Engineer: The target is bacterial molybdenum cofactor biosynthesis protein B.

Target sequence: MIKVGILSVSDTRKKDTDRSGEVIRRLLAKDRFEVCEYDVVRDEKNQIKKFLIKYADAFKVDLVLTTGGTGIGPRDVTPEATREIIEKEVCGIAELIRAKGYRKAKTAVLSRGVAGVRKGTLIVNLPGSPKGAKESLGFILDILEHSIEMLRGGGH

Starting minibinder: SRRFRRQLRALYREYLRVVEANPDRSVKDVFTDLLFAMIDRNGIPASQEEADLLSAVFRAAVRARQ

Computed backbone of the complex, before any changes:
């Protein structure tokens, strides 16, 4: 069972209007994933960091999926918040998301999402739109399961 | 560190006091408020040991309410 925290980053959405968080939860509705934590936070770097630390260090989830704040807009700071708390960047995950996303829309090149490891937790930034979040998670879902196995014991 | 452990003990004591005074508030919400105040004052956990201790205190907080 993979414990998951979902952090939606939005200045305007609430839990009951957050379609991206809903889509992520539906995609993770498998025997291997358990969504333990879900929050919506504003596009503010220090607030995002505190939630990431709560999920990773206090609650010890295996996987954190963020949605939103990955574009080039003035309030988009999720990648910066994530980089400040991860210990190892896993560049290939973000590269795969952009590469497969580019096949569907050229604007995927504007995504600044990152993925990385903090201690025993993998953190992955997803796009903010419901469609973008669904597609991006779908591209990497099988890789996430293997990645968590590697983090738990490093075995193959 | 000794300071981090002392702060976590203080956090746990305040947690117990707040949940006693506010039985309708969720464990996670009370813990989150206190954790965020501690992070604002002292920064994020600096080491694996500090992160593990934080996790242990959270688990103790959950058990105390069961």

Analyst: The structures and binding effects here, however plausible, are computed rather than measured.

Engineer: The first candidate is M38Y, in the binder's second helix. What happens?

Analyst: M38 has no stable contact with the target, and the mutation ranks lower. Tyrosine finds no partner either, so the contacts don't explain the drop.

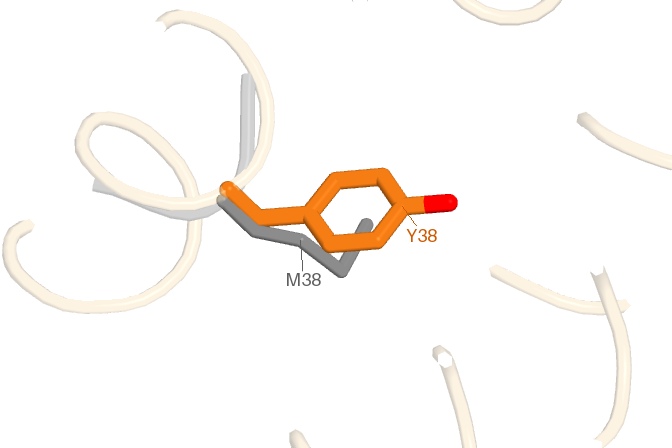
M38Y, with the old side chain gray and the new orange; target residues, blue in close-ups, are too distant to appear. Here and below, any dashes link polar atoms that lie close in one sampled model; some don't hold up in repeat predictions, and the text doesn't count them.

Engineer: What about D52Y, in the binder's third helix?

Analyst: D52 forms a salt bridge with the target's K60. Computed binding goes down. Tyrosine makes no lasting contact, so the binder probably gives up a charge pair for nothing in return.

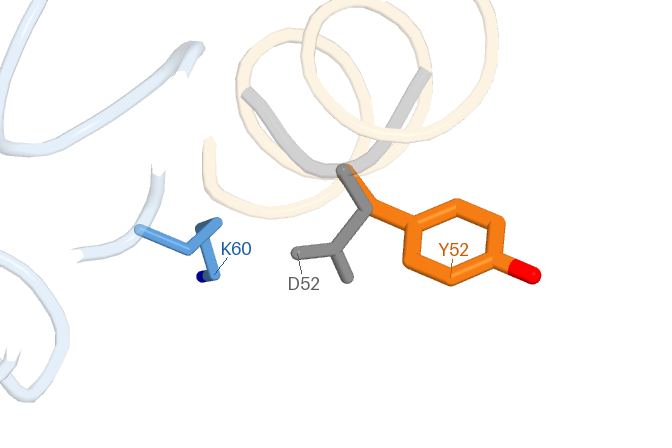
D52Y beside target K60.

Engineer: And F36D, in the second helix?

Analyst: The binder's F36 rests against K50, F51 and K54 on a target helix. The mutation is predicted to be very damaging, and no reliable bound arrangement emerges. Aspartate might seem suited to the lysines, but it likely cannot replace a ring covering their hydrocarbon stems and the target's phenylalanine.

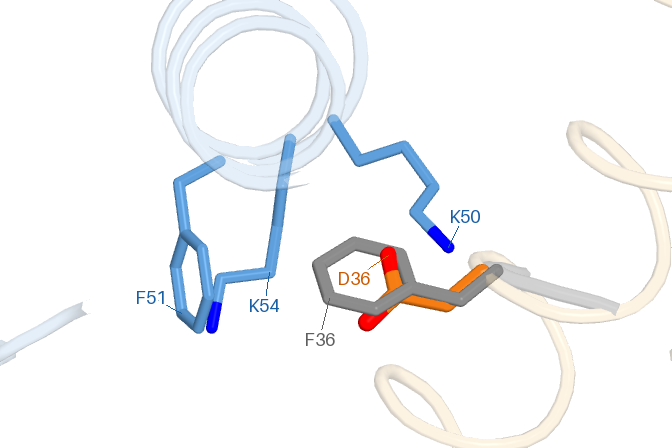
F36D laid onto the earlier pose, with target K50, F51 and K54.

Engineer: How does A61L fare, in the third helix?

Analyst: A61 makes no consistent target contact. This candidate ranks higher and becomes the baseline. Leucine doesn't engage the target either, but binder F31 now meets target A58 and F59, and binder I44 reaches target I85. Meanwhile, binder F36 loses target K54, and binder L54 eases off target A58. The larger side chain may alter how the binder's helices settle together.

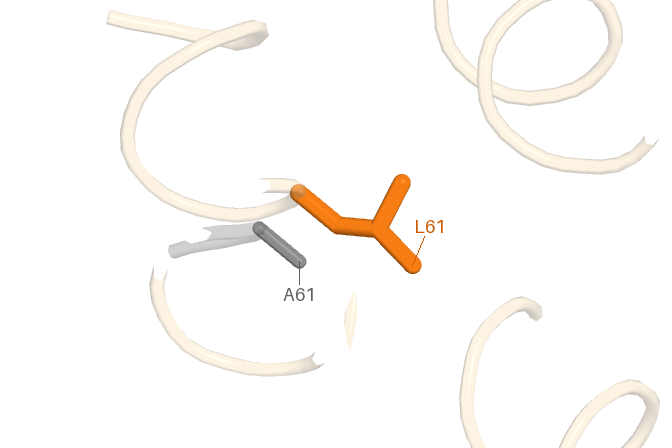
A61L, with no target residue near enough to draw.

Engineer: What does L54F do, in that same helix?

Analyst: The binder's L54 now only grazes target A58. The mutation is predicted to weaken binding. Phenylalanine does press against A58, so closer contact alone isn't enough; perhaps the rigid ring fits less comfortably.

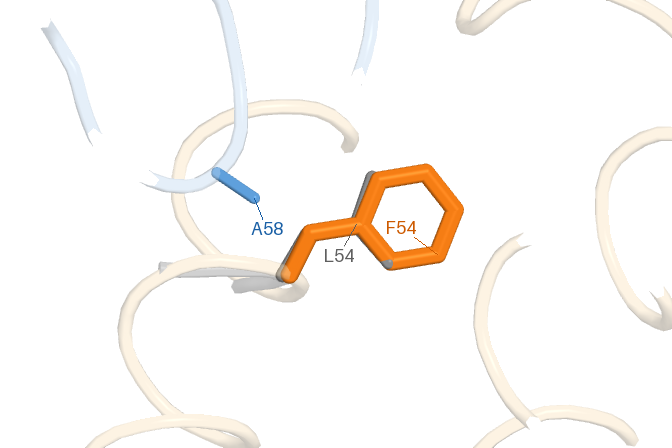
L54F beside target A58.

Engineer: And I39V, in the binder's second helix?

Analyst: I39 lies against target K50 and I53. The mutation is predicted to be tolerated, and the baseline stays. The shorter valine keeps K50 but loses I53, suggesting that this particular contact adds little.

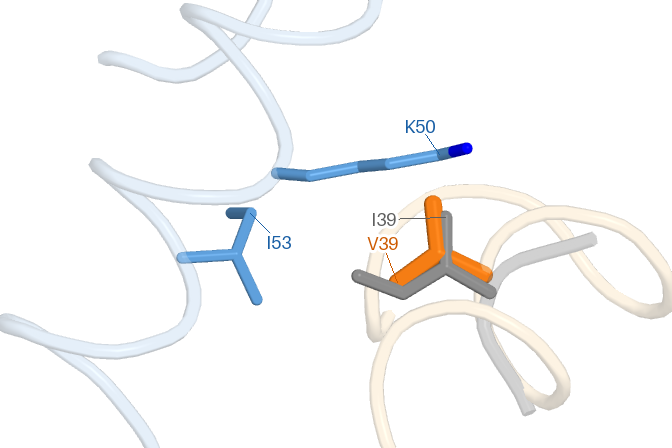
I39V with target K50 and I53.

Engineer: What happens with A51S, in the third helix?

Analyst: A51 sits against the target's D57 and K119. Computed binding goes up, and A51S joins A61L in the baseline. Serine gives up K119, stays against D57 and hydrogen bonds to target D57 and K60. A small hydroxyl that can both donate and accept probably suits these oppositely charged neighbours.

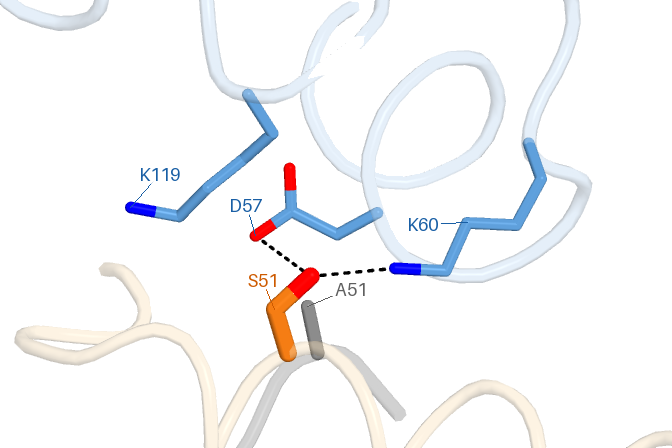
A51S with target D57, K60 and K119.

Engineer: What about Y15W, in the binder's first helix?

Analyst: Y15 has no regular partner on the target. The candidate ranks higher, so W15 is carried forward too. Tryptophan also stays off the interface, but binder F36 regains target K54, binder L54 regains target A58, and binder A46 makes a backbone hydrogen bond to target K119. The effect seems indirect, possibly through the binder's internal packing.

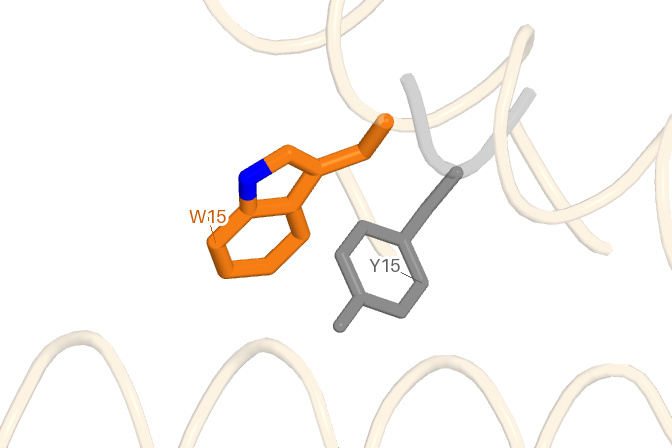
Y15W, with no target residue close enough to show.

Engineer: And F58Y, in the third helix?

Analyst: Binder F58 leans on target F59. Computed binding is essentially unchanged, and the baseline keeps phenylalanine. Tyrosine makes the same contact, so the shared ring presumably does the work.

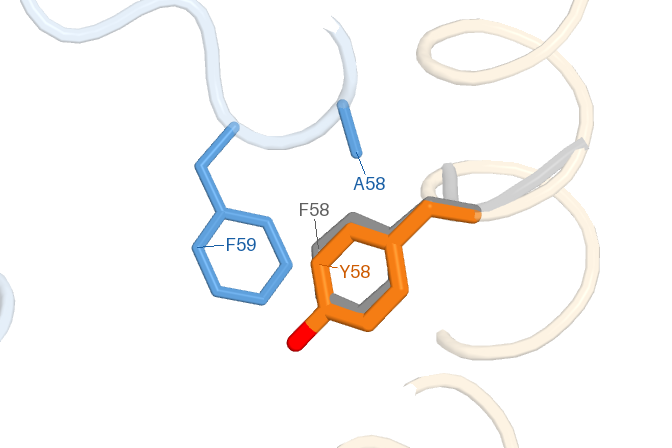
F58Y with target A58 and F59.

Engineer: How does F36I compare with the baseline?

Analyst: F36 currently touches target K50, F51 and K54. This candidate ranks far lower. Isoleucine holds only K50, although binder T32 picks up target F51. Being hydrophobic is apparently insufficient here, since a branched side chain lacks the ring's reach and flat face.

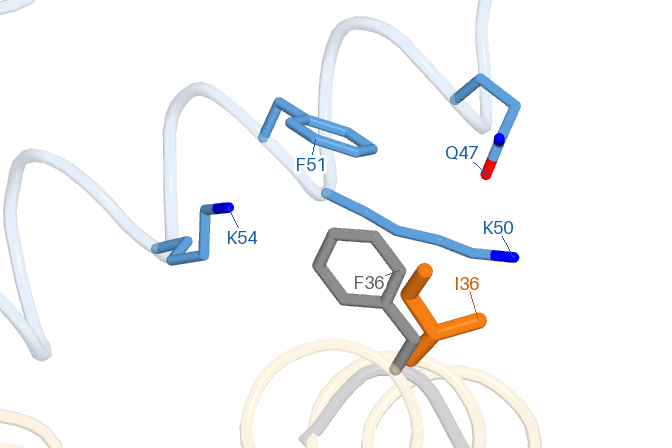
F36I with target Q47, K50, F51 and K54.

Engineer: What about I44D, in the loop before the binder's third helix?

Analyst: I44 nestles against target K49, I53 and I85. The candidate ranks about level and isn't kept. Aspartate retains K49 and I53 and adds a salt bridge to K49, but loses I85, while binder S51 loses its hydrogen bond to target D57. The gains and losses may cancel.

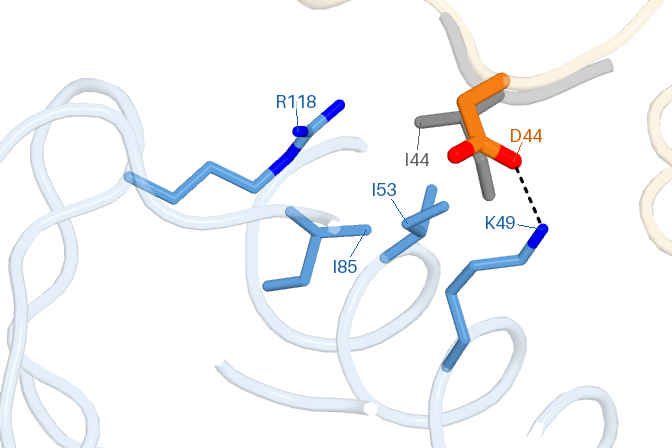
I44D with target K49, I53, I85 and R118.

Engineer: And S47E, in the same loop?

Analyst: S47 just brushes target K119. Computed binding hardly moves, so serine stays. Glutamate likewise only skims K119, forming no salt bridge. An opposite charge nearby seems to offer little unless it actually pairs.

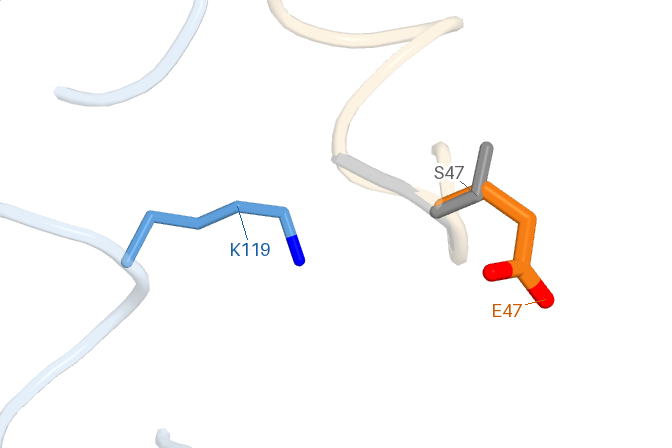
S47E beside target K119.

Engineer: What does L54H do?

Analyst: In this baseline, binder L54 rests on target A58. The mutation is predicted to be damaging. Histidine scarcely reaches A58, and the hydrogen bond from binder S51 to target D57 disappears. Since phenylalanine also ranks lower here, leucine's flexible, nonpolar shape may fit better than a ring.

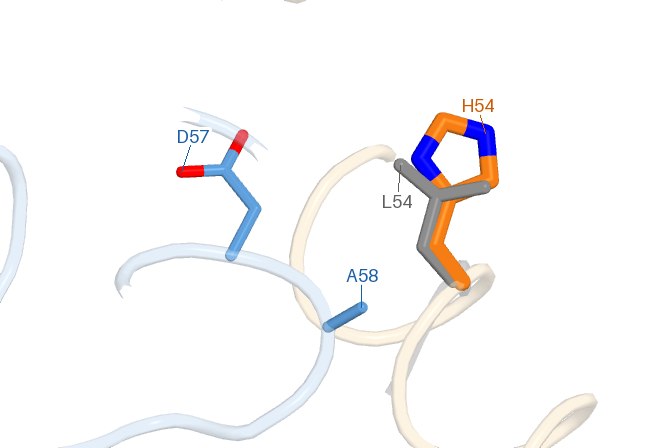
L54H with target D57 and A58.

Engineer: And T32D, in the second helix?

Analyst: Binder T32 lies against target K54 and hydrogen bonds to it. Computed binding goes down sharply. Aspartate keeps touching K54 and forms a salt bridge with it, but sits near the target's negative D39. Binder K28 now pairs with that D39 while approaching the target's positive K15 and K54. Binder K28 and F31 both lose target F59, and binder F36 loses target K54. Repulsion and disturbed packing likely outweigh the new charge pairs.

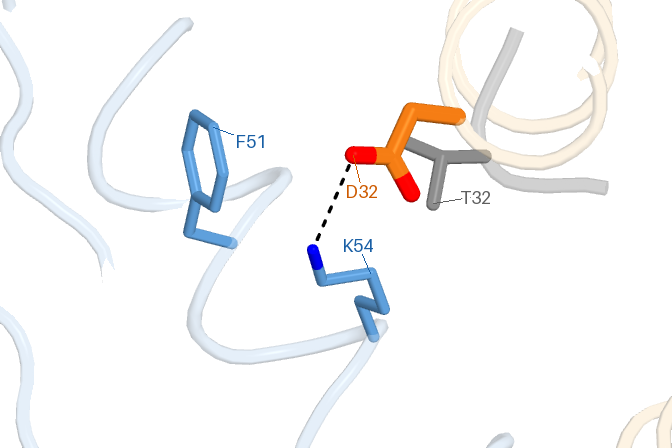
T32D with target F51 and K54.

Engineer: How does F36Y fare?

Analyst: The original ring contacts target K50, F51 and K54. The mutation is predicted to weaken binding. Tyrosine preserves those contacts, yet binder I44 loses target K49 and binder S51 loses its hydrogen bond to target D57. Accommodating the hydroxyl may nudge the rest of the interface.

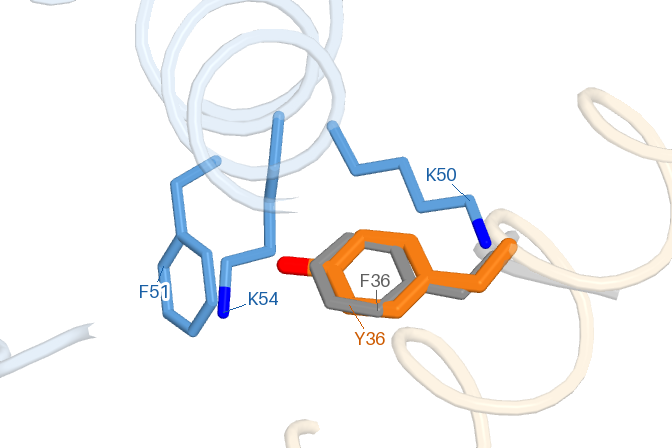
F36Y with target K50, F51 and K54.

Engineer: What about F31Y, also in the second helix?

Analyst: F31 sits on target A58 and F59. The mutation is predicted to be tolerated, but isn't adopted. Tyrosine keeps both partners, though binder L54 slips off target A58. There appears to be room for a hydroxyl here, without any benefit.

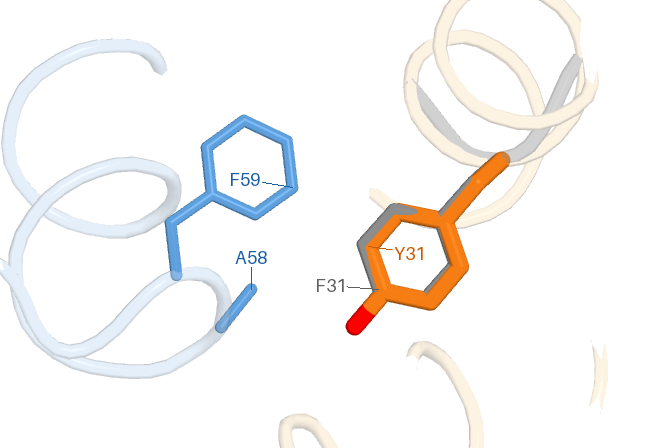
F31Y with target A58 and F59.

Engineer: And Q7R, in the binder's first helix?

Analyst: Q7 has no persistent target contact. The ranking is much the same, and the baseline stands. Arginine makes none either, so its charge probably lies too far away to matter.

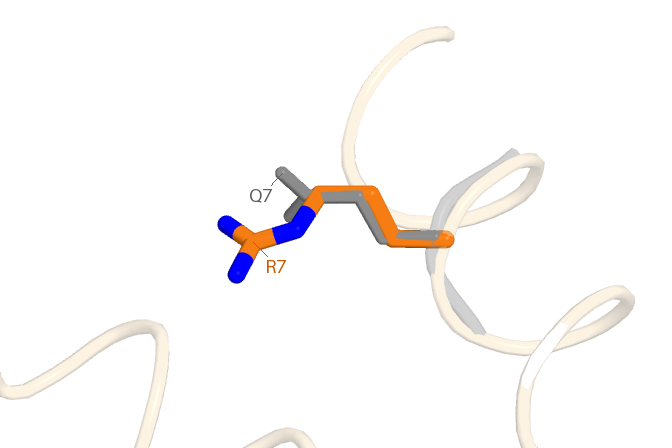
Q7R, with no target residue within drawing range.

Engineer: What happens with K28Y, in the second helix?

Analyst: Binder K28 forms a salt bridge with E37 on a target strand and lies against target F59. The candidate ranks far lower. Tyrosine holds neither. Lysine likely suits this spot because it combines a charged tip for the glutamate with a hydrocarbon stem for the ring.

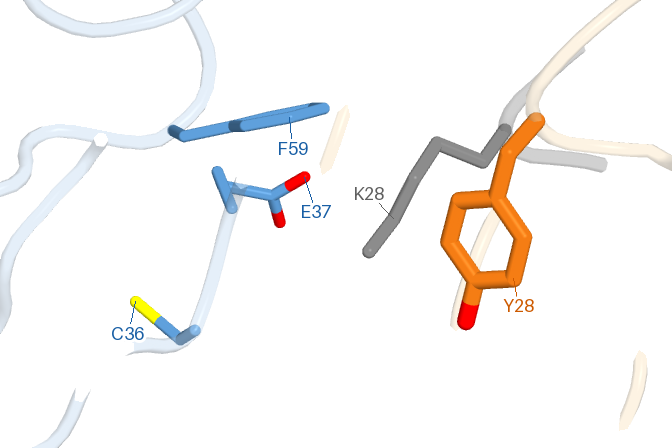
K28Y with target C36, E37 and F59.

Engineer: And F36R?

Analyst: This replaces the ring lying across target K50, F51 and K54. It is predicted to weaken binding greatly. The binder has no dependable placement, so new contacts can't be described. Plausibly, arginine both sacrifices aromatic packing and brings positive charge against the lysines.

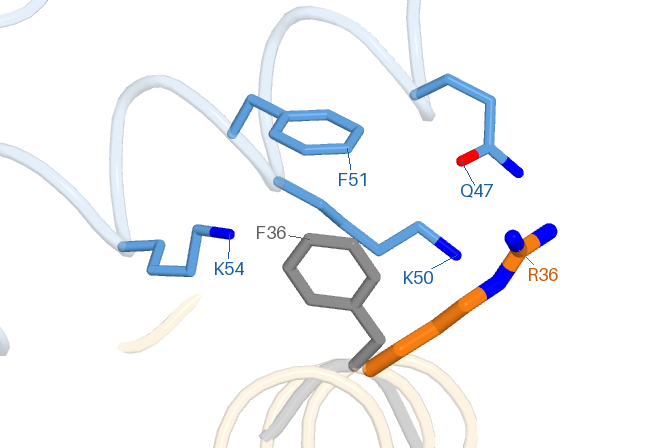
F36R laid onto the earlier pose, with target Q47, K50, F51 and K54.

Engineer: Which design ranks highest overall?

Analyst: The one carrying Y15W, A51S and A61L. It ranks far higher than the start, and its interface is predicted with confidence.

Final sequence: SRRFRRQLRALYREWLRVVEANPDRSVKDVFTDLLFAMIDRNGIPASQEESDLLSAVFRALVRARQ

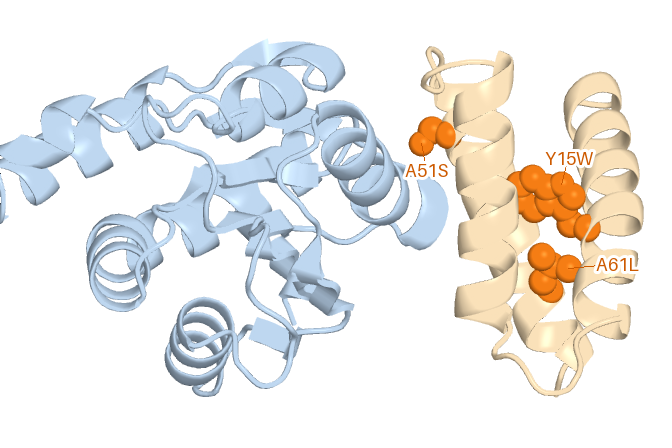
The final complex, with the target pale blue, the binder pale orange and side chains that differ from the start as orange spheres.

Engineer: So what does this target want from a binder?

Analyst: The predictions favor an interface carried by the binder's second and third helices and the loop between them. Binder position 36 prefers phenylalanine against target K50, F51 and K54: tyrosine is costly, and isoleucine, aspartate or arginine far more so. Binder positions 31 and 58 accept phenylalanine or tyrosine against target F59, while binder position 54 prefers leucine to either ring tried.

Around that packing, they favor well-placed polar groups on the binder: lysine at 28 for target E37, neutral threonine at 32 for target K54, serine at 51 for target D57 and K60, and aspartate at 52 for target K60. The binder's larger W15 and L61 appear to help indirectly, and its positions 7, 39, 44 and 47 tolerate the mutations tried.

The predictions argue against trading the binder's salt bridges at 28 and 52 for aromatic bulk, and against adding an acid for a target lysine when a target acid lies close by.